Nanobody substitutions against louse thioredoxin domain-containing protein 12

A phenylalanine on a helix marks this site on thioredoxin domain-containing protein 12 from lice (Phthiraptera). Around it lie an isoleucine, two leucines and two tyrosines, together with several charged residues and a loop near the N-terminus.

Target sequence: MGKIESKEKIYWVNDIEKAVLIAGFTKKPVFLMILKSLCPTCKTLEPEYLQDKDFRILSKFFVMARSVDQKSVEELYAVDGHYVPRILFLDSSGKPMEEFYNSTAKKPEAKYFYPQAEEVVGSMRNVLYHFYSTTKNEE

Starting nanobody (VHH): QVQLVESGGGLVQPRGSLRLSCAASGFTLRNFIVSWYRQAPGKEREMVSTIIVDVGLTNYSDSVKGRFTISRDNAKNTVYLHMNSLKPEDTAVYYCNASNRDLDPWGQGTQVTVSS

Modelled complex:
């Protein structure tokens, strides 16, 4: 029983304003991936993220947003720079949760760059733990 | 030995219920994502339900939502799939998977057959 293929597809929202609206209605955090179409690294890494089973499972708990060649998004979310690919996490109101970055980043000026799917999955787990632990504190 | 063992499958009539178990040995499920998959003859394996064990978040495929419930028992190191309102289309081999950064074991599967 080697590799198991999931039939589940990720629904990407390409309009960040719509993604934030959905996040508000569904009370989910936003996963925001910022890409450029002429980016060799983006073309290499995006398929690797999408093929990871845990990435696909965890994506169900986020509003999955994808920006390609959208300068307004690149500028609005330029937390530490304009490089691509960048992965940021937003709360359900659309505010960046800047503390969730690649903790294994070798370059401090590229904290939101993820060279491996394992690292993305790690940040996704941390976001969900934080997001839902603060909600559970109401009990 | 890292191992997952599914149990609780069997033959059941339509609208019946079953509880599947996925018991882990050699490791603790607490820090794992545990998912149930199923595969009917001639079909691709599909995700049925998942639980992020330490957080308690659950997800269900549209085909089982409202009928199936995934749950955990940390003391028994076991995840359950409670299946209610069973239909013939639920007939499949059900597999559990547990994954974290280091491990990704699969069980051998348990057969569920729903017939009138």
């Amino acid at each position: 029983m080697g590799k198991i293929e999931s039939k589940e597809k990720i629904y990407w929202v390409n309009d960040i304003e719509k993604a934030v609206l959905i996040a508000g209605f569904t009370k989910k955090p936003v996963f925001l991936m910022i890409l450029k179409s002429l980016c060799p690294t983006c073309k290499t890494l995006e398929p690797e993220y999408l093929q990871d089973k845990d990435f696909r499972i965890l994506s169900k708990f986020f509003v999955m947003a994808r920006s390609v060649d959208q300068k307004s998004v690149e500028e609005l979310y330029a937390v530490d720079g304009h490089y691509v690919p960048r992965i940021l996490f937003l709360d359900s109101s659309g505010k960046p949760m800047e503390e969730f970055y690649n903790s294994t980043a070798k370059k401090p000026e590229a904290k939101y760059f993820y060279p491996q799917a394992e690292e993305v999955v790690g940040s996704m787990r941390n976001v969900l733990y934080h997001f839902y632990s603060t909600t559970k504190n109401e009990e | 030995q890292v191992q997952l063992v599914e149990s609780g499958g069997g033959l059941v009539q339509p609208r019946g219920s079953l509880r599947l178990s996925c018991a882990a040995s050699g490791f603790t499920l607490r820090n794992f994502i545990v998912s149930w998959y199923r595969q009917a003859p001639g079909k691709e394996r599909e995700m049925v339900s998942t639980i992020i064990v330490d957080v308690g978040l659950t997800n269900y495929s549209d085909s089982v939502k409202g009928r199936f419930t995934i749950s955990r028992d940390n003391a028994k190191n076991t995840v359950y799939l409670h299946m209610n309102s069973l239909k013939p289309e639920d007939t499949a081999v059900y597999y559990c998977n547990a994954s974290n950064r280091d491990l990704d074991p699969w069980g051998q599967g348990t057969q569920v057959t729903v017939s009138s």

All structures and outcomes here are computed predictions, and no binding was measured. Numbering runs sequentially along each chain and follows no antibody scheme. Target residues are labelled as such, and all others belong to the nanobody.

In the starting model, T50, I52, L57 and N59 of CDR2 gather around target F61, while I33 of CDR1 rests against target L58 and R125. CDR3 supplies polar contacts: N97 and D104 engage target K53, and S99 hydrogen bonds to target D54 and R125. Framework residues meet the target's N-terminal loop. Each design is built on the current lead and compared with it, beginning with this nanobody.

Design 1. What happens with I33K in CDR1 and N59E in CDR2? Prediction: The pair is expected to hurt greatly. K33 trades the isoleucine's contacts with target L58 and R125 for one with target I57 and a salt bridge to target E8. E59 stays against target F61 and pairs with target K60. However, the nanobody shifts, and N97 and S99 lose their hydrogen bonds to target K53 and D54. The new salt bridges apparently cannot compensate.

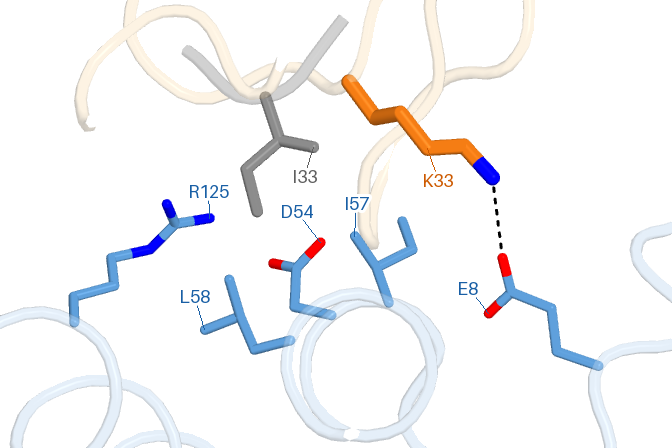
I33K is shown among target E8, I57, L58 and R125, with the old side chain gray, the new one orange and target residues blue. Throughout, dashed lines are the polar contacts of just the one model drawn; only those that persist from model to model count as bonds in the text.

Design 2. How do S35E in CDR1 and R101G in CDR3 fare? Prediction: They should hurt badly. Both positions go from marginal to closer contact, E35 with target I57 and G101 through a backbone hydrogen bond to target D54. Yet the pose moves, separating T50 from target I57 and W106 from target I4. A carboxylate may be poorly suited to lying against isoleucine.

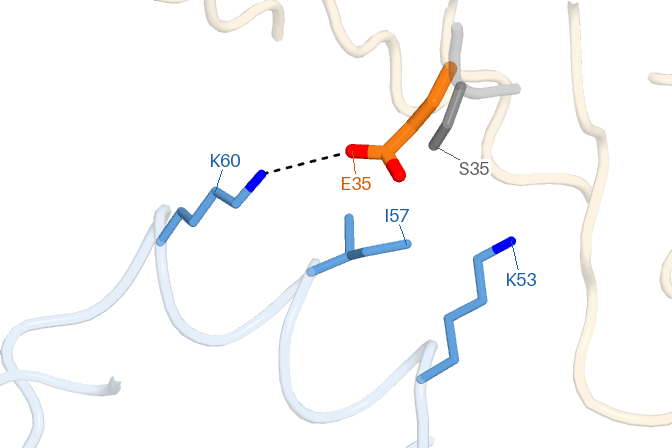
S35E is shown with target K53, I57 and K60.

Design 3. What about N31Y in CDR1 with V55K in CDR2? Prediction: This is expected to hurt severely. N31 has no stable partner in the current lead, whereas V55 lies against target Y129 and its backbone hydrogen bonds to target K136. The variant cannot be placed reliably, so repulsion between the two lysines is only a possible cause.

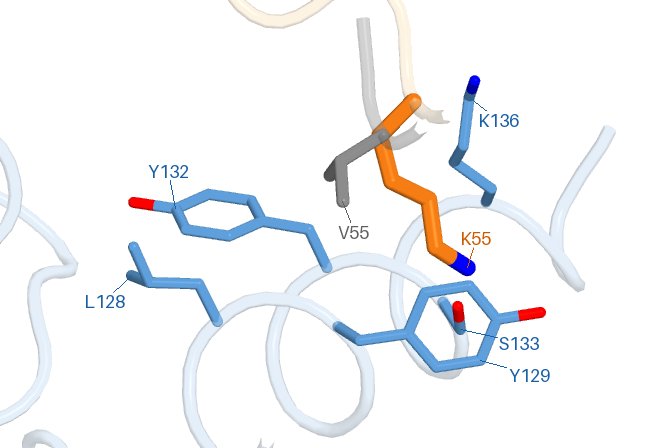
V55K is overlaid on the earlier pose, near target Y129, Y132 and K136.

Design 4. What do two acidic substitutions, I33D and V55E, do? Prediction: They are likely to hurt a great deal. Charges replace the nonpolar side chains that meet target L58, R125 and Y129, and no dependable complex emerges. Stripping water from two carboxylates may cost more than the target's nearby positive charges repay.

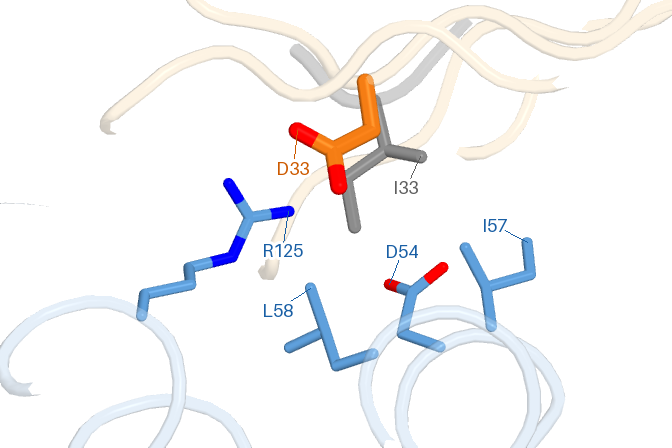
I33D is overlaid on the earlier pose, near target D54, I57, L58 and R125.

Design 5. What follows from G56N and L57V in CDR2? Prediction: They are expected to help, and this design becomes the current lead. Position 56 still has no lasting contact, and the shorter V57 retains target F61 and Y132. Elsewhere, Y37 gains target I57, I52 moves from target L58 to L128, and N31 gains a backbone hydrogen bond to target Y129 as V55 leaves that ring. The surfaces may settle together better, though neither substitution can be credited alone.

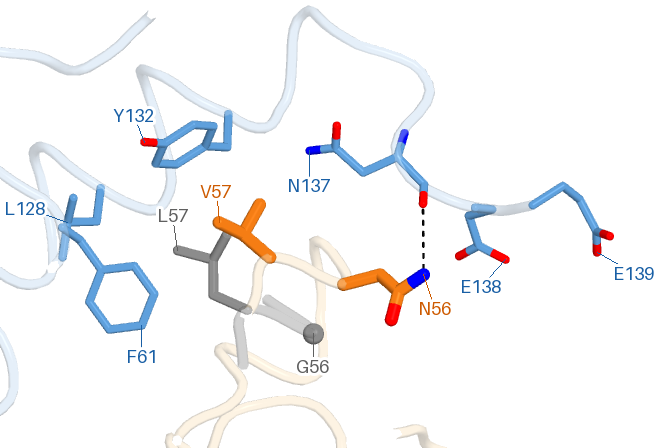
L57V and G56N are shown with target F61, L128, Y132 and N137.

Design 6. How does the nanobody respond to S35N and V57A? Prediction: The pair should hurt sharply. N35 only grazes target I57, as serine does, and A57 still reaches target F61 and Y132. Y37 loses target I57, and W106 loses target K53. Alanine may cover the two rings too thinly, but these modest changes do not fully explain so large a drop.

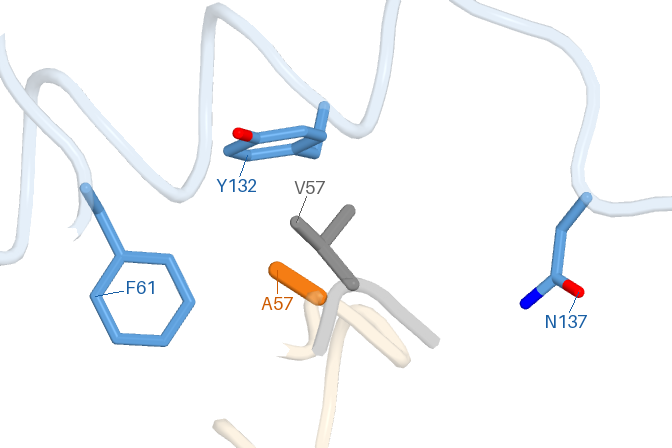
V57A is shown with target F61, Y132 and N137.

Design 7. What if V55S is combined with D104K in CDR3? Prediction: Expect it to hurt greatly. S55 keeps target Y132 but lets go of target S133. Reversing the charge at 104 removes the salt bridge to target K53, and in the shifted pose N97 and S99 lose their hydrogen bonds to target K53 and D54. That loss probably outweighs any relief of repulsion from target D54.

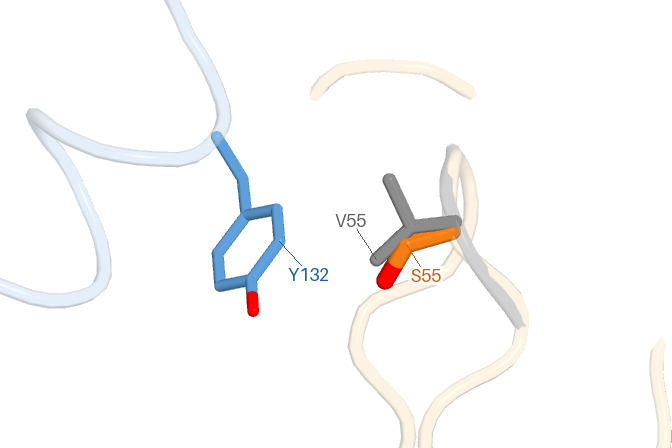
V55S is shown beside target Y132, with the old binder overlaid on the new pose.

Design 8. What comes of S99T and N100F in CDR3? Prediction: They are expected to hurt heavily. In the current lead, S99 hydrogen bonds to target D54 and R125, while N100 only brushes that arginine. The variant has no trustworthy placement. Added bulk might crowd this polar corner.

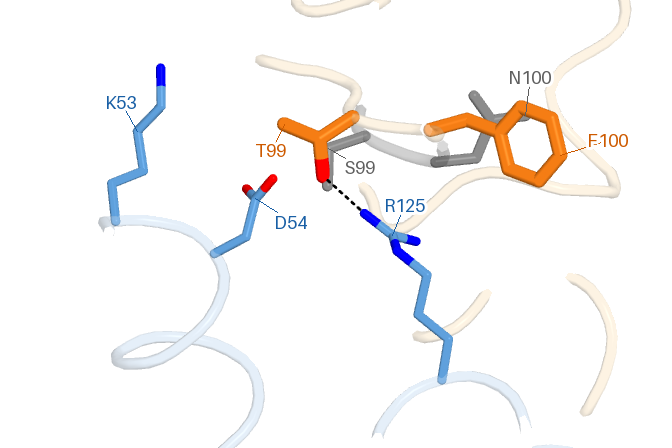
S99T and N100F are shown with target K53, D54 and R125.

Design 9. And V55T with S99G? Prediction: These too should hurt severely. Threonine puts a hydroxyl where valine meets target Y132 and S133, and glycine removes the serine hydroxyl beside target D54 and R125. Either could matter, but the complex is too uncertain to say which.

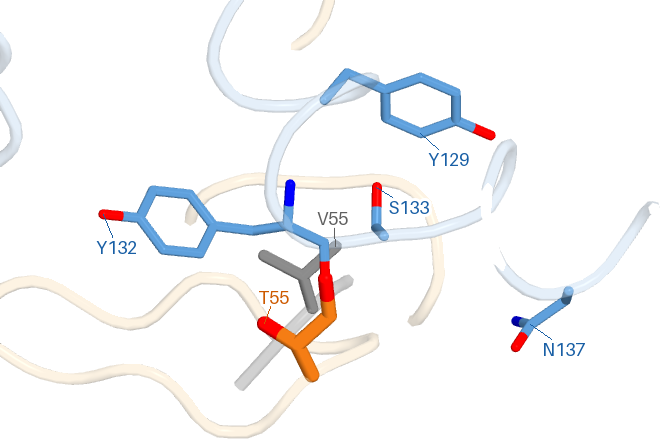
V55T is shown with target Y129, Y132 and S133.

Design 10. What is the effect of the reversion V57L together with N100S? Prediction: It is expected to hurt. Leucine meets target F61 and Y132 as valine does, and position 100 stays at the fringe of target R125. That arginine loses its hydrogen bond with S99 and gains one with N31, while Y37 leaves target I57. These small exchanges offer no clear cause.

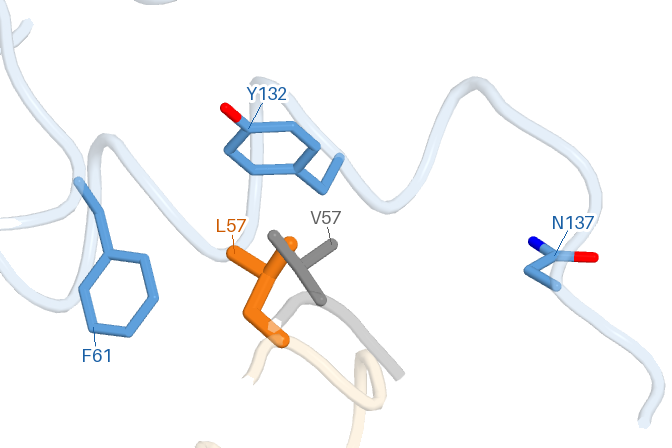
V57L is shown with target F61, Y132 and N137.

Design 11. Where do I33W and V55N take the design? Prediction: They are likely to hurt. Position 33 leaves target L58 and position 55 leaves target Y132 and S133 as the nanobody adopts another pose. W33 now lies against target Y11, V13 and I22 and hydrogen bonds to that tyrosine's backbone, while N55 makes little contact. Tryptophan may be too large for the original site.

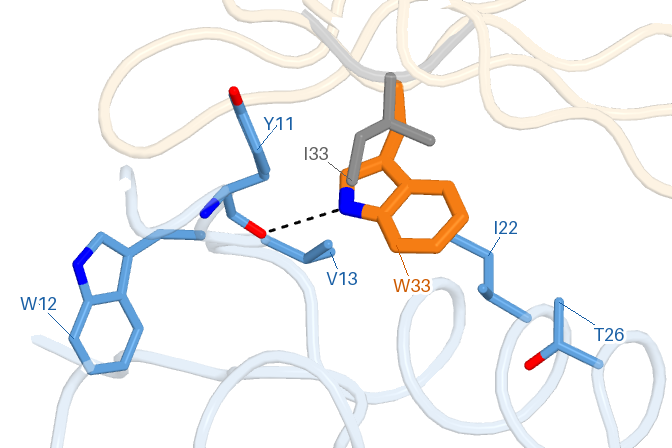
I33W is shown with target Y11, V13 and I22, with the old binder overlaid on the new pose.

Design 12. How about S99R and N100S? Prediction: The combination is expected to hurt badly. Arginine could in principle pair with target D54, one of serine's partners, but it is much longer and brings positive charge near target K53 and R125. No reliable arrangement is found, which fits a need for serine at 99 without proving it.

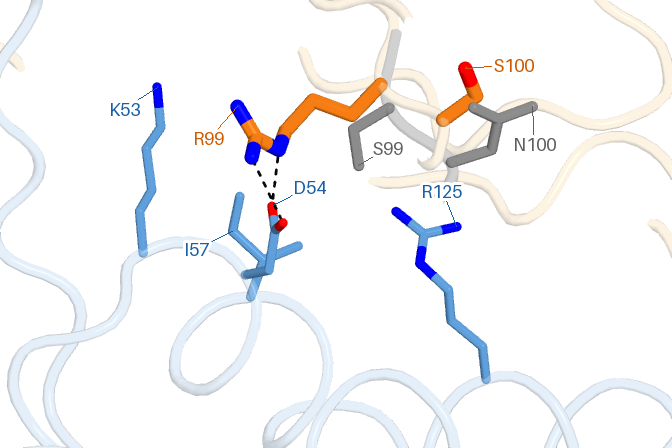
S99R and N100S are shown with target K53, D54, I57 and R125.

Design 13. What does T50F in CDR2 do alongside N100S? Prediction: Together they should hurt greatly. T50 fits against target I57 and F61, but F50 ends up on target I22, F25 and T26 in a different pose, with S100 skimming target W12, V13 and N14. The original interface probably lacks room for a ring at 50.

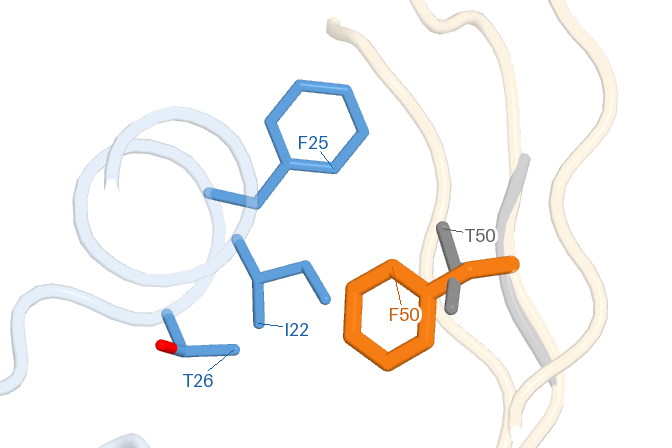
T50F is shown with target I22, F25 and T26, with the old binder overlaid on the new pose.

Design 14. What results from N56R and V57T? Prediction: They are expected to hurt by a wide margin. N56 has no regular partner, while V57 touches target F61 and Y132. Threonine has valine's shape, but its hydroxyl may suit those rings poorly. With the variant's placement unresolved, the arginine could equally be responsible.

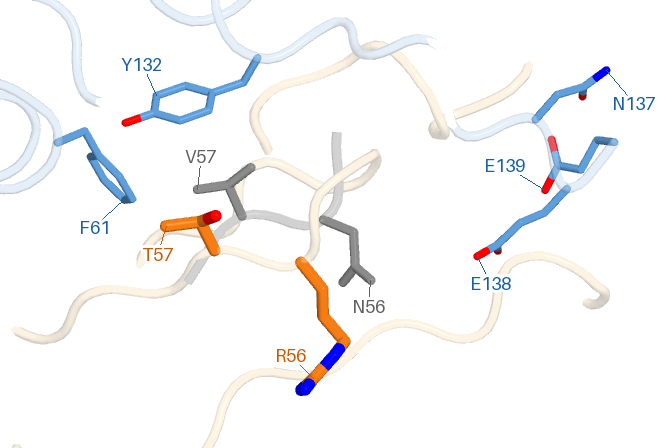
V57T and N56R are shown with target F61, Y132, E138 and E139.

Design 15. How do I52L and D54N, both in the nanobody's CDR2, fare? Prediction: They should help, and both are carried into the current lead. L52 keeps target F61 and L128 but releases target Y129. N54 also eases away from that tyrosine, which V55 now contacts, and S99 loses its hydrogen bond to target R125. Removing a charge beside the ring or reshaping the side chain at 52 may improve the fit, but their effects cannot be separated.

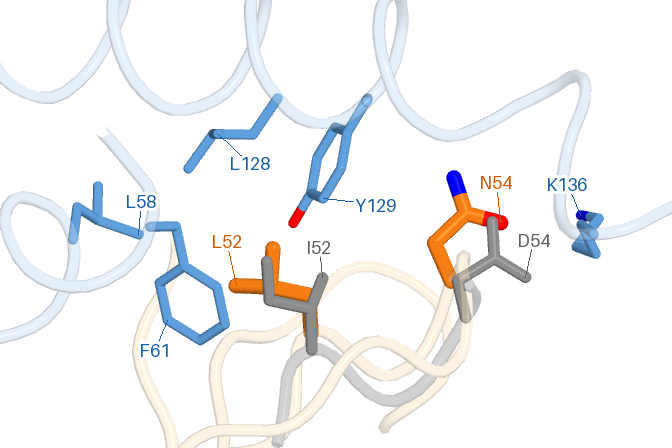
I52L and D54N are shown with target L58, F61, L128 and Y129.

Design 16. What happens when V57L is paired with R101K? Prediction: Little difference is expected, so the current lead stays. L57 retains target F61 and Y132, and K101, like the arginine it replaces, scarcely reaches target R125. New contacts, L52 with target L58 and W106 with target M1, may offset those lost by I33 and Y37. Leucine at 57 thus appears tolerable in this setting.

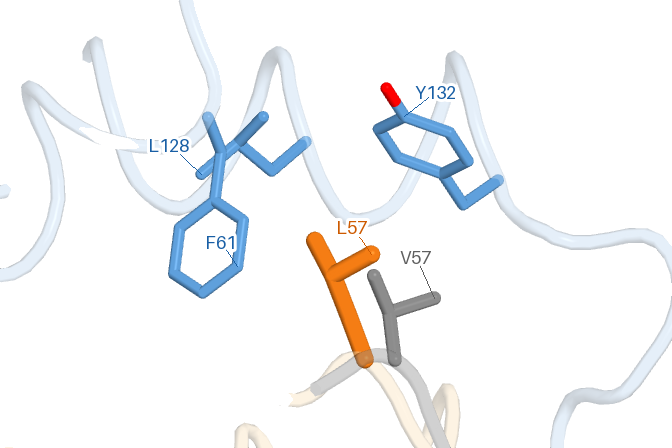
V57L is shown with target F61, L128 and Y132.

Design 17. What about I33S with S99K? Prediction: This is expected to hurt severely. Serine offers less nonpolar surface than isoleucine to target L58 and R125, and lysine replaces the compact hydrogen bonding partner of target D54. Both are plausible causes, though the model gives no dependable complex in which to check them.

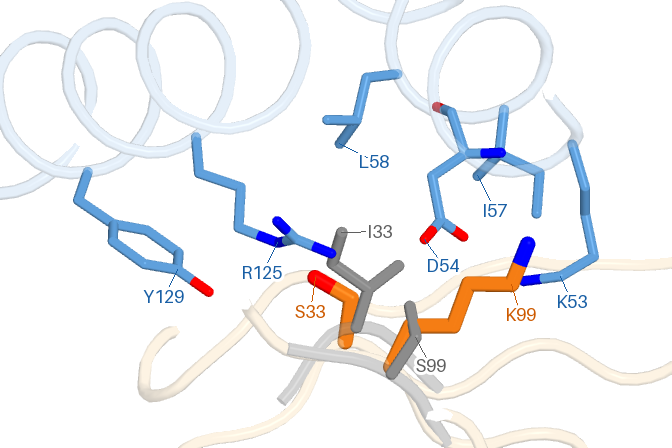
S99K and I33S are overlaid on the earlier pose, near target K53, D54, L58 and R125.

Design 18. What do N97F and D104E in CDR3 bring? Prediction: They are likely to hurt. F97 exchanges a hydrogen bond to target K53 for nonpolar contact with target K53 and I57, both of which Y37 loses. E104 keeps the salt bridge to target K53 and remains near the like charge of target D54. S99 regains its bond to target R125, but the new ring may merely displace Y37 at the cost of a polar contact.

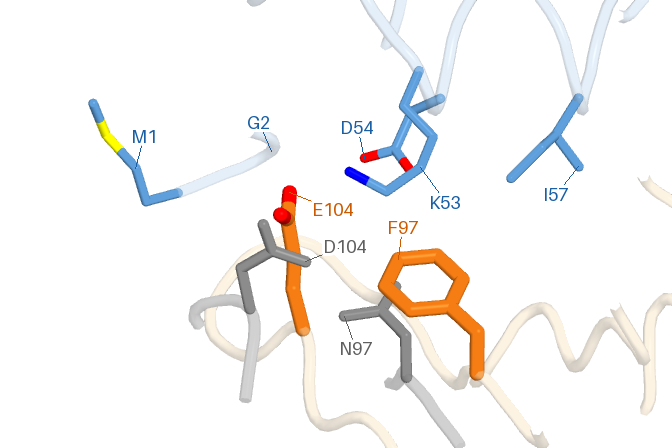
D104E and N97F are shown with target K53, D54 and I57.

The best overall is design 15, which carries I52L, D54N, G56N and L57V, all in CDR2. Together they are expected to help greatly relative to the starting nanobody, and the interface is predicted with confidence.

Final sequence: QVQLVESGGGLVQPRGSLRLSCAASGFTLRNFIVSWYRQAPGKEREMVSTILVNVNVTNYSDSVKGRFTISRDNAKNTVYLHMNSLKPEDTAVYYCNASNRDLDPWGQGTQVTVSS

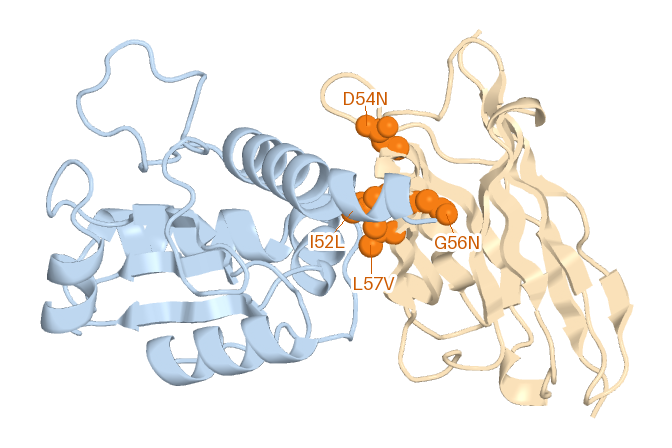
The whole final complex is shown with the target pale blue, the binder pale orange and the side chains that differ from the start as orange spheres.

The predictions favor modestly sized, mostly nonpolar side chains over the target's helices. T50, L52 and V57 join N59 around target F61, V55 covers target Y129 and Y132, and I33 meets target L58 and R125. Valine or leucine can serve at 57, and the best design has a neutral asparagine at 54. Beside this patch, the models favor short polar groups: N97 and D104 for target K53, and S99 for target D54. Framework residues Y37, E44, R45, M47 and W106 complete the interface.

Because substitutions come in pairs, lessons about single positions remain inferences. With that limit, the predictions argue against charged or polar replacements at 33 and 55, large rings at 33, 50 and 97, alanine or threonine at 57, a positive charge at 104, and replacing S99. They favor conservative adjustments in CDR2 that preserve the pose over new salt bridges or added bulk that disturb it.